# Redesigning a nanobody against a DUF7662 domain

The target is a bacterial DUF7662 domain-containing protein: MAKYAPLHEHLKSQIKVEIVMDFGEIEKIIGSKLPPSARKYSAWWAKGEAGQHVQKRAWLDAGYIVENFDIIRQRVTFQRRRS

The starting binder is a nanobody: QVQLVESGGALVQPGGSLRLSCAASGFTISNSILRWYRQAPGKEREWVAGMYGSIGNPSYEDSVKGRFTISRDDARNTVYLQMNSLKPEDTAVYYCNVYDGKNYWGQGTQVTVSS

The two are predicted to dock like this:
Amino acid sequence: MAKYAPLHEHLKSQIKVEIVMDFGEIEKIIGSKLPPSARKYSAWWAKGEAGQHVQKRAWLDAGYIVENFDIIRQRVTFQRRRS
Amino acid sequence: QVQLVESGGALVQPGGSLRLSCAASGFTISNSILRWYRQAPGKEREWVAGMYGSIGNPSYEDSVKGRFTISRDDARNTVYLQMNSLKPEDTAVYYCNVYDGKNYWGQGTQVTVSS
């Protein structure tokens, strides 16, 4: 989905195994605010396959999973998949 | 320097059509993420449409799907938004956005749908 494509390109350009990002940093890269569900429900970020959550393709297709998410601190950790 | 200039915004009646243009200079759009956003008064800016890469499939926000079409002309370095079956809720300032490691924004063009 082109809405989240800038996050995909950002993560794809990274060489780090672990990338910690605040929601504010993600919003600057995307160019707009995250939806309320991203701020409210851990399932929006949850580990596993994208399924019906098309936004997960932004990090999964860049080779990352969300290893940790902290809704209270408004922060996520992307971890590079092992090949 | 990078510049994006939108044009084509107008006052139209419900059911009408408009084509917005976004002329880019200072970079080549062929390998960029191309998006249209809009912002109605008192509301947050919302994503409308986008396309990724030179042959990526376009994608749309649900409320405009089937009515709006994003396209590009690489020779003119220009992005388009064809808007059909316009509704009063489509009234907004429309912004062109390009992402190429950074977000670049145009100044916006006003679209007003009113009888």

All structures and outcomes here are computed, so binding is a model's prediction from scoring the interface, not a measurement. Numbering runs sequentially along each chain rather than by an antibody scheme, and residues are the binder's unless assigned to the target.

The site joins two stretches of the target. One runs from M1 to H10, where the small nonpolar A2, A5 and P6 lie near the acidic E9. The other runs from K28 to K33, where a helix ends in a loop and offers backbone groups for hydrogen bonding.

The nanobody meets them with all three CDR loops and its framework. In the framework, Y37 and R45 hydrogen-bond to the target backbone at I30 and G31, respectively. E44 forms a salt bridge with target K33, and W47 rests against target M1 and K3. Each mutant is made from and compared with the incumbent, the best design so far.

## R35P/S59K

What happens with proline at 35 in CDR1 and lysine at 59 in CDR2? The pair is predicted to be very harmful. In the starting design, R35 hydrogen-bonds to the target backbone at K3 and I30 and leans on target P6, while S59 bonds to the backbone of target A2. The mutant cannot be placed reliably, so its contacts are unknown. Proline donates no hydrogen bond and may also distort the strand.

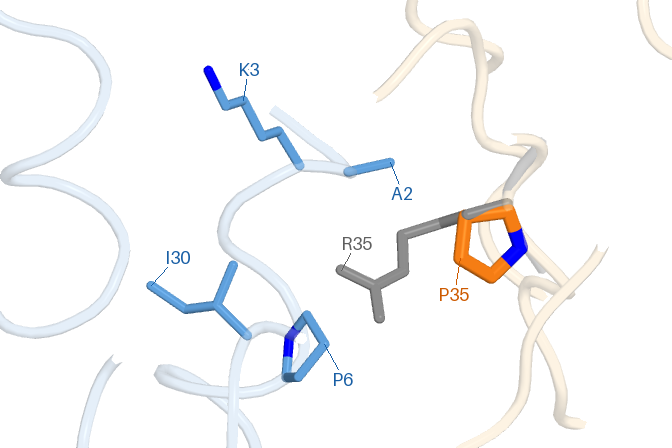
R35P laid onto the incumbent's pose near target K3, P6 and I30, with the old side chain gray, the new one orange and target residues blue. Here and below, any dashes link polar atoms that lie close in one sampled model; the text counts only contacts that most of the models share.

## Y52W/Y99R/N103Y

Does the site take to Y52W in CDR2 alongside Y99R/N103Y in CDR3? This mutant is far inferior by the score. Y52 lies against target A5 and E9, hydrogen-bonding to the latter. Y99 covers target P6 and I29, and N103 bonds to the target backbone at K28 and I29. No dependable pose emerges, though charged arginine seems a poor substitute for a ring on nonpolar surface.

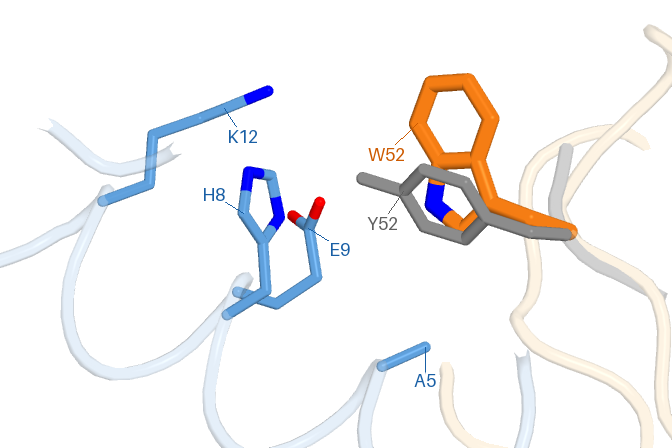
Y52W overlaid on the incumbent's pose, with target A5, H8, E9 and K12.

## I33W/R35Y

Can CDR1 carry two aromatics, W33 and Y35? By the model, the result is much less likely to bind. I33 fits against target A5, P6 and E9, and R35 shares that proline. Two large rings might crowd this spot, but the modelled complex is too uncertain to show it.

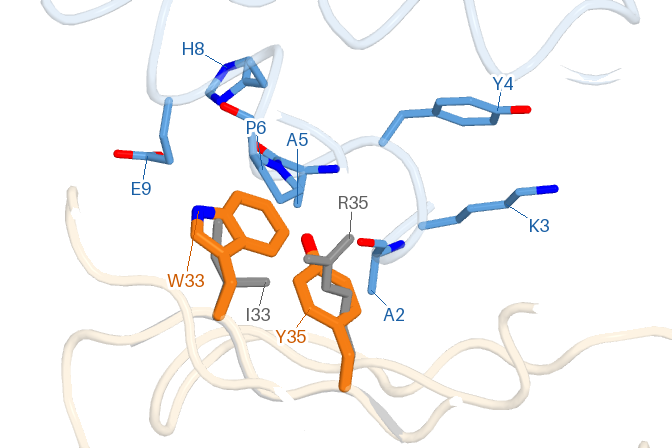
I33W/R35Y set onto the incumbent's pose beside target K3, A5, P6 and E9.

## I33M/Y52K/Y99F

How does I33M/Y52K/Y99F, with one replacement in each CDR, fare? It underperforms badly in silico. Lysine could in principle pair with target E9, which I33 and Y52 both touch, but it gives up the ring against target A5. Methionine adds flexibility, and F99 lacks the hydroxyl. Without a trustworthy pose, the cause stays open.

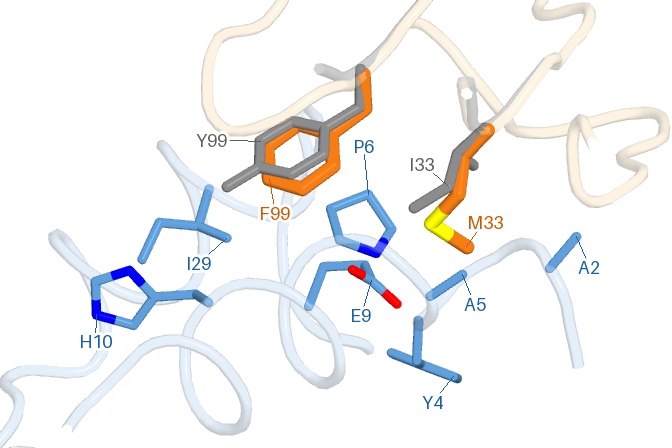
Y99F and I33M on the incumbent's pose, among target A5, P6, E9 and I29.

## Y52W/Y99F/N103F

What if positions 52, 99 and 103 become tryptophan and two phenylalanines? The predicted effect is strongly negative. Rings remain where the tyrosines meet target A5 and P6, but both hydroxyls go, as does the N103 amide by target K28 and I29. Lost polar groups may matter, although the new contacts cannot be read with confidence.

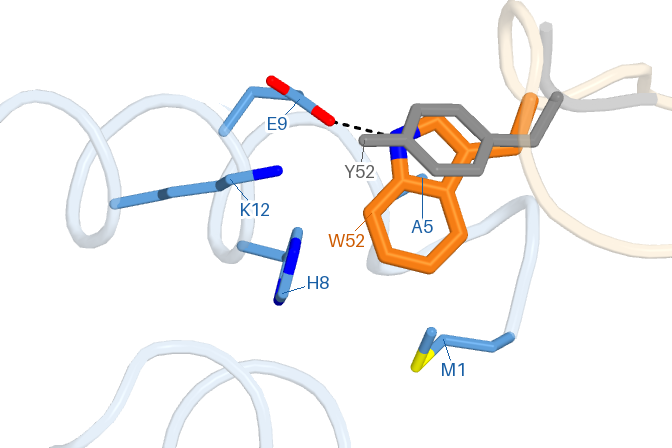
Y52W with target M1, A5, H8, E9 and K12.

## R35K/N103G

How do lysine at 35 and glycine at 103 compare with the originals? By the score, they are markedly inferior. R35 and N103 both hydrogen-bond to target backbone. Lysine keeps the charge but lacks arginine's forked set of donors, and glycine may loosen CDR3. The mutant finds no settled position, so retaining the charge appears insufficient in this pairing.

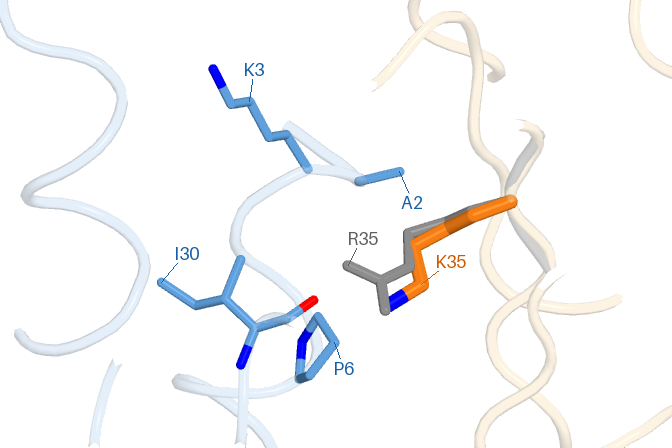
R35K superimposed on the incumbent's pose near target A2, K3, P6 and I30.

## R35K/Y52F

What comes of two conservative replacements, R35K/Y52F? The mutant heavily underperforms in silico. Phenylalanine cannot reproduce the Y52 hydroxyl's bond to target E9, and lysine may bury a charge without bonding to target K3 and I30 as R35 does. Both ideas are inferences from the old contacts, since the new placement is uncertain.

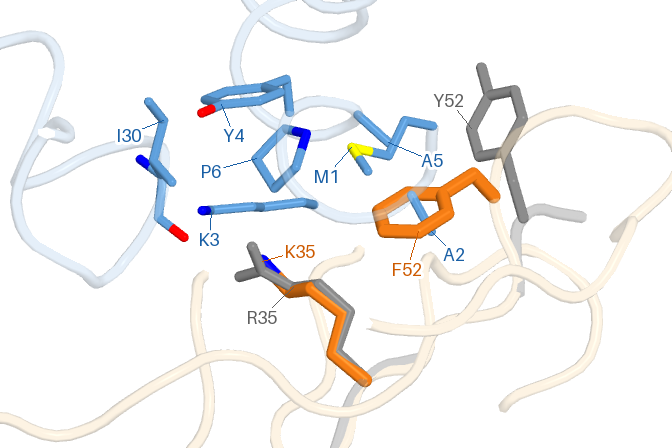
Y52F and R35K laid onto the incumbent's pose, with target K3, A5, P6 and I30.

## R35V/M51F/Y99F

Would the more hydrophobic set V35, F51 and F99 suit the site? It is predicted to be highly harmful. Valine may be too short to fill the space R35 occupies, while F99 keeps only the ring that meets target P6 and I29. M51, in CDR2, merely grazes target A2. The model offers no firm arrangement that would separate their effects.

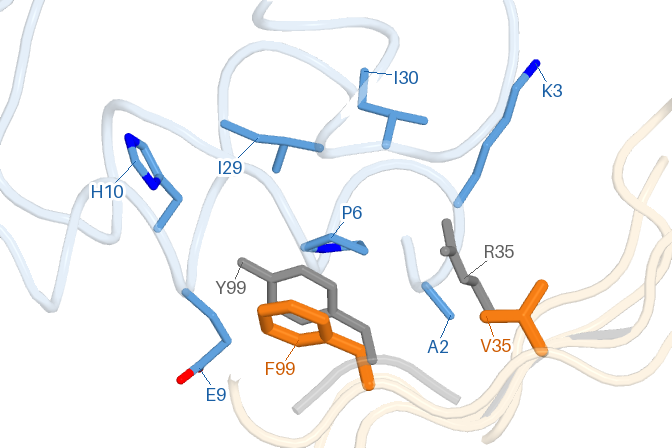
Y99F and R35V overlaid on the incumbent's pose near target K3, P6, I29 and I30.

## I33V/R35S/Y52E

And the smaller side chains of I33V/R35S/Y52E? Binding becomes far less likely, by the model. All three original residues press against the target helix around A5, P6 and E9. The mutant has no reliable pose, but it plausibly loses packing there, and E52 could repel target E9.

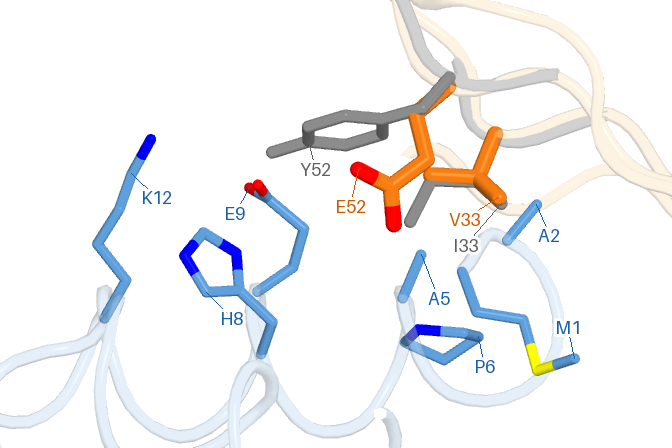
Y52E and I33V on the incumbent's pose, facing target A5, P6, H8 and E9.

## G50Y/Y99L

What follows when CDR2 gains a tyrosine at 50 and CDR3 trades Y99 for leucine? The predicted effect is large and negative. G50 only brushes target A2, and there may be no room for a ring in its place. Leucine is nonpolar but lacks the flat face Y99 offers target P6 and I29. The pose is too doubtful to confirm either explanation.

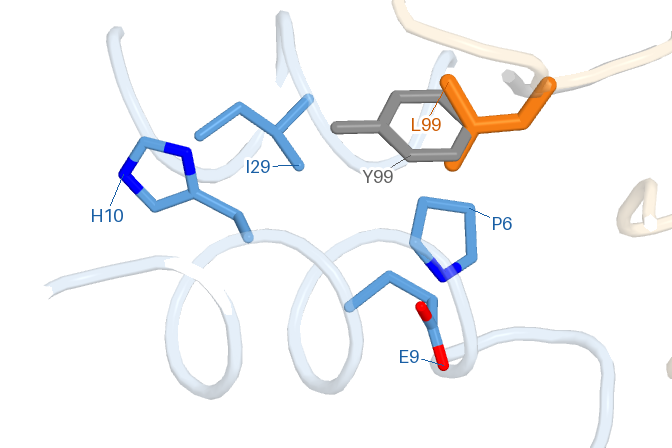
Y99L set onto the incumbent's pose beside target P6, E9, H10 and I29.

## G50M/Y52I/Y99H

Does G50M/Y52I/Y99H shift the balance? The score finds it greatly inferior. Methionine adds bulk near target A2, isoleucine cannot hydrogen-bond to target E9, and histidine brings a smaller, more polar ring to target P6 and I29. Any of these could contribute, and no credible complex distinguishes them.

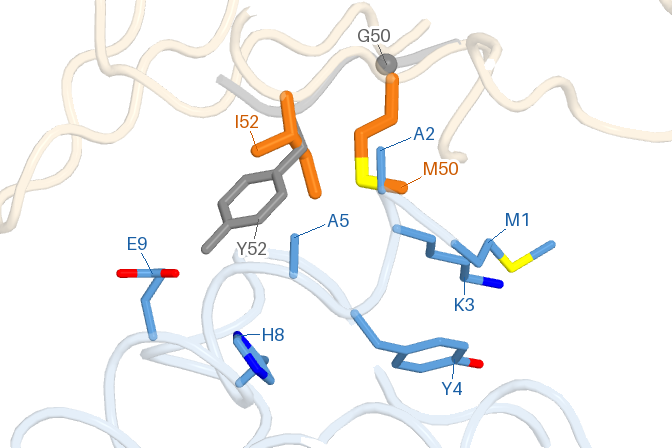
Y52I and G50M superimposed on the incumbent's pose, with target A2, A5 and E9.

## Y52S/Y99S/N103R

Can serines at 52 and 99 work with an arginine at 103? In silico, this mutant underperforms by a wide margin. Serine keeps a hydroxyl but has neither the reach nor the surface of the tyrosines lying on target A5, P6 and I29. Arginine also brings positive charge near target K28. Lost packing is a reasonable guess, with the binding geometry unresolved.

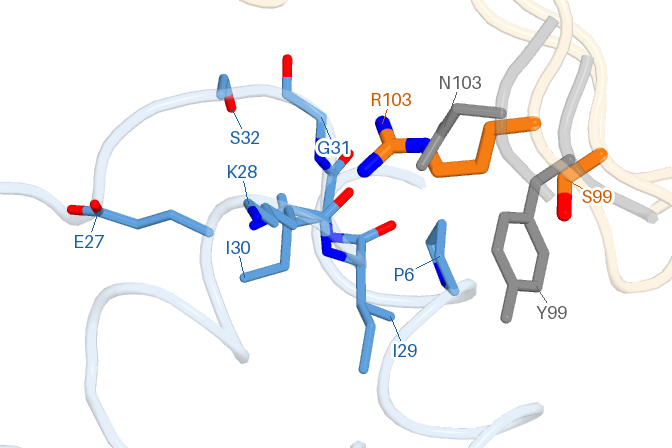
N103R and Y99S laid onto the incumbent's pose near target P6, K28 and I29.

## R35D/Y99L/N103L

What about aspartate at 35, with leucines at 99 and 103? The combination is predicted to be severely harmful. Arginine can donate hydrogen bonds to the backbone oxygens of target K3 and I30, whereas aspartate would tend to repel them. The leucines remove both the ring and the amide beside target I29. Where this mutant would sit is unclear.

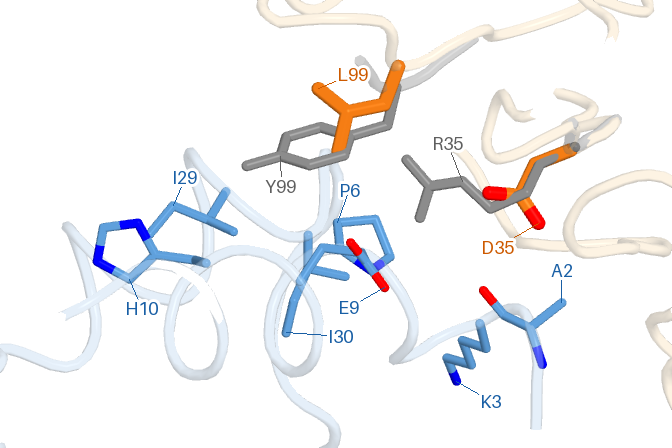
R35D and Y99L on the incumbent's pose, among target K3, P6, I29 and I30.

## I33V/Y99L

How does the design respond to valine at 33 and leucine at 99? It is much less likely to bind, by the model. I33 and Y99 both touch target P6, so shrinking them together may leave it poorly covered. The prediction is too unsure to supply new contacts.

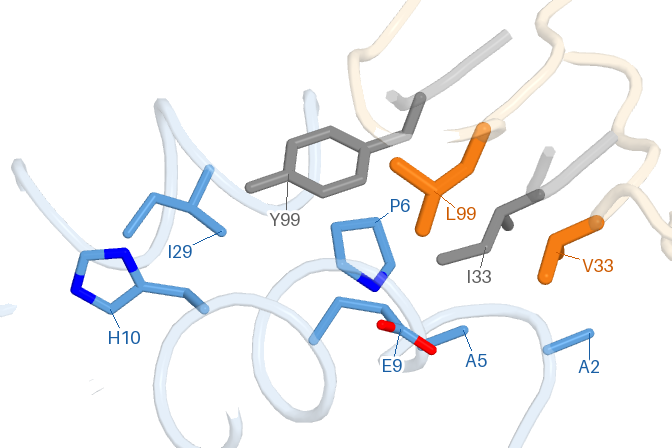
Y99L and I33V with target A5, P6, E9 and I29.

## R35Y/Y52M/N103A

Where does R35Y/Y52M/N103A leave the nanobody? It is far inferior by the score, and the starting design remains the incumbent. Tyrosine may fit awkwardly where R35 reaches between target K3 and I30. The side chains of M52 and A103 cannot donate the old hydrogen bonds to target E9, K28 and I29. With no secure placement, these remain possibilities.

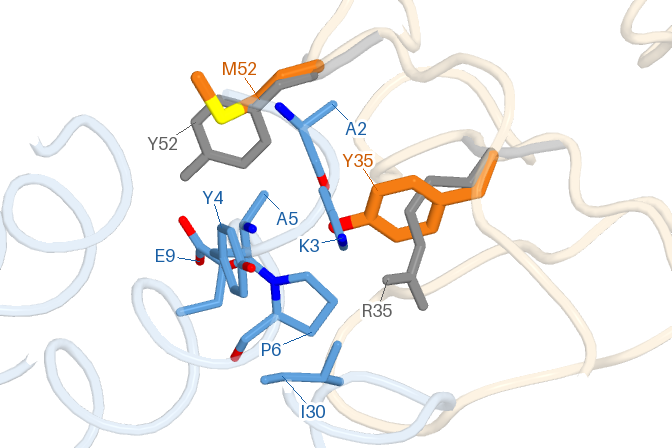
Y52M and R35Y set onto the incumbent's pose near target K3, A5, P6, E9 and I30.

## I33V/M51F/Y52W

What does I33V do in the company of M51F/Y52W? This mutant outperforms the starting design in silico and becomes the incumbent, carrying all three replacements forward.

W52 keeps the contact with target A5 and the hydrogen bond to target E9, and now lies against target H8 instead of E9. Its indole offers a broad face along with an NH donor, which may suit this partly polar helix. The shorter V33 holds target A5 and P6 but releases target E9, which Y99 now touches. F51, like the methionine before it, scarcely reaches target A2.

No single replacement can take the credit. Still, I33V and Y52W also appear in mutants that fare badly, which suggests that their companions matter.

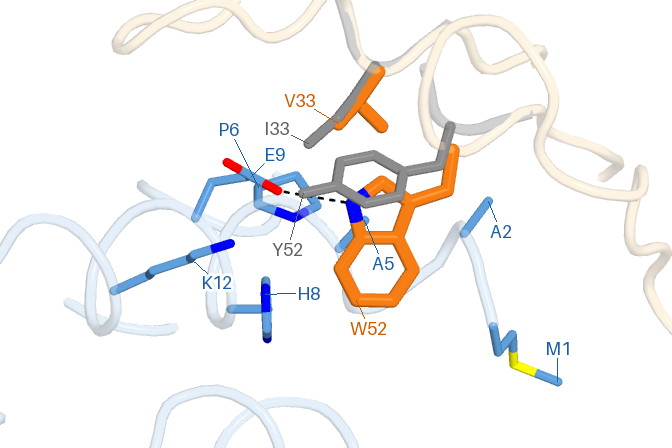
Y52W and I33V with target A5, P6, H8 and E9.

## G50M/F51W/Y99V

Can the new incumbent accommodate larger residues, M50 and W51, together with V99? The predicted effect is sharply negative, so none is kept. G50 and F51 are marginal to the interface, whereas Y99 now spans target P6, E9 and I29. Valine is unlikely to cover that surface, and added bulk may disturb CDR2, though no convincing pose is available to check.

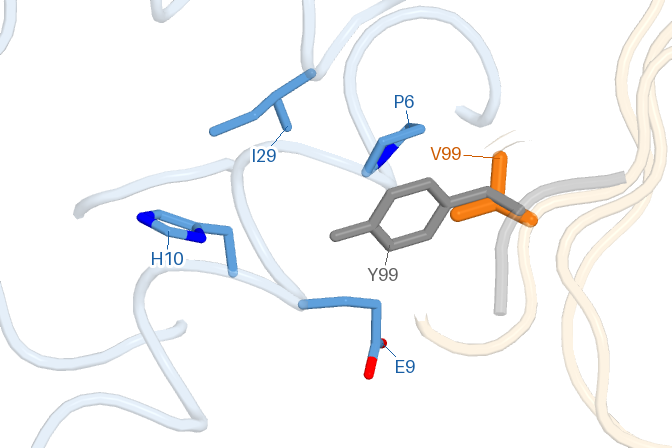
Y99V overlaid on the incumbent's pose beside target P6, E9, H10 and I29.

## R35L/N103H

How do leucine at 35 and histidine at 103 fare together? The pair is predicted to be helpful, and both are kept in a new incumbent.

L35 gives up arginine's backbone bonds to target K3 and I30 and its contact with target P6, settling against target A2 instead. H103 loses the bond to target K28, keeps the one to target I29 and adds a contact with target P6. Elsewhere, W52 and S59 now reach target M1, while V33, Y37 and W105 let go of target P6, S32 and G31, respectively.

Leucine may spare the cost of burying a charge, while histidine's ring may take over the covering of the proline. Neither is tried alone, so the gain belongs to the pair.

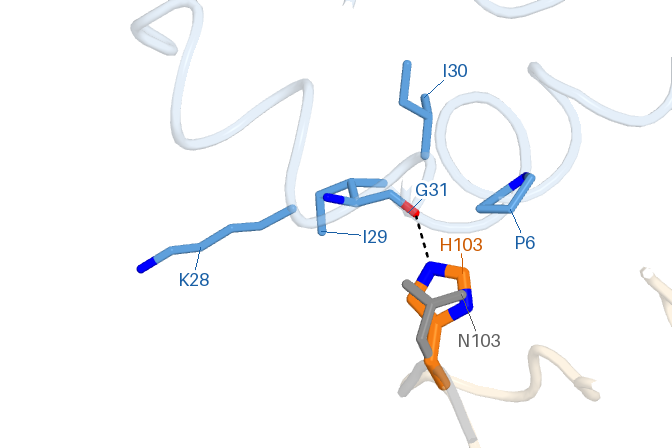
N103H with target P6, K28, I29, I30 and G31.

## The resulting design and what the target wants

The best design overall carries I33V/R35L/M51F/Y52W/N103H: QVQLVESGGALVQPGGSLRLSCAASGFTISNSVLLWYRQAPGKEREWVAGFWGSIGNPSYEDSVKGRFTISRDDARNTVYLQMNSLKPEDTAVYYCNVYDGKHYWGQGTQVTVSS

It is far superior to the start by the score, and its predicted interface is moderately confident.

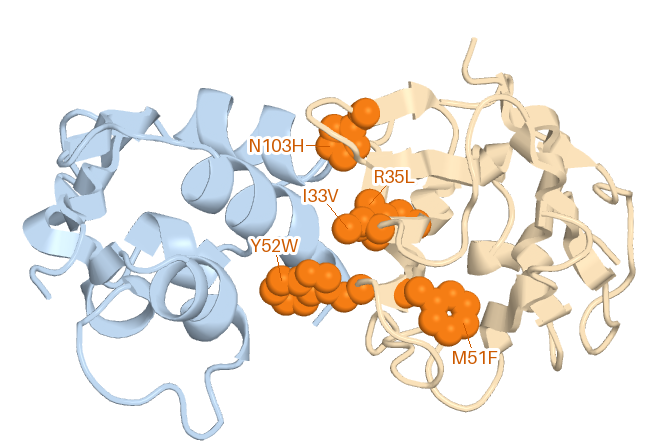
The whole final complex, with the target pale blue, the binder pale orange and the side chains that differ from the start as orange spheres.

The predictions favor aromatic rings with polar groups along the target's first helix. In the final complex, W52 covers target M1, A2, A5 and H8, and Y99 lies on target P6 and E9. H103 touches target P6 while bonding to the backbone of target I29. Beside these rings, modest nonpolar side chains appear to suffice, with V33 on target A5 and L35 on target A2. Position 35 need not be charged, at least in this company.

The favored design also keeps its hydrogen bonds to target backbone, from Y37 to I30, R45 to G31 and S59 to A2. W47 supplies a broad surface for the target's first three residues, and E44 stays against target K33.

The predictions argue most consistently against replacing Y99, since every mutant that does so fares far worse, even with phenylalanine. Bulk at 50, anything tried at 52 other than tyrosine or tryptophan, and anything tried at 35 other than arginine or leucine also accompany large predicted losses. Because replacements always come in groups, these are cautions about combinations rather than verdicts on single residues.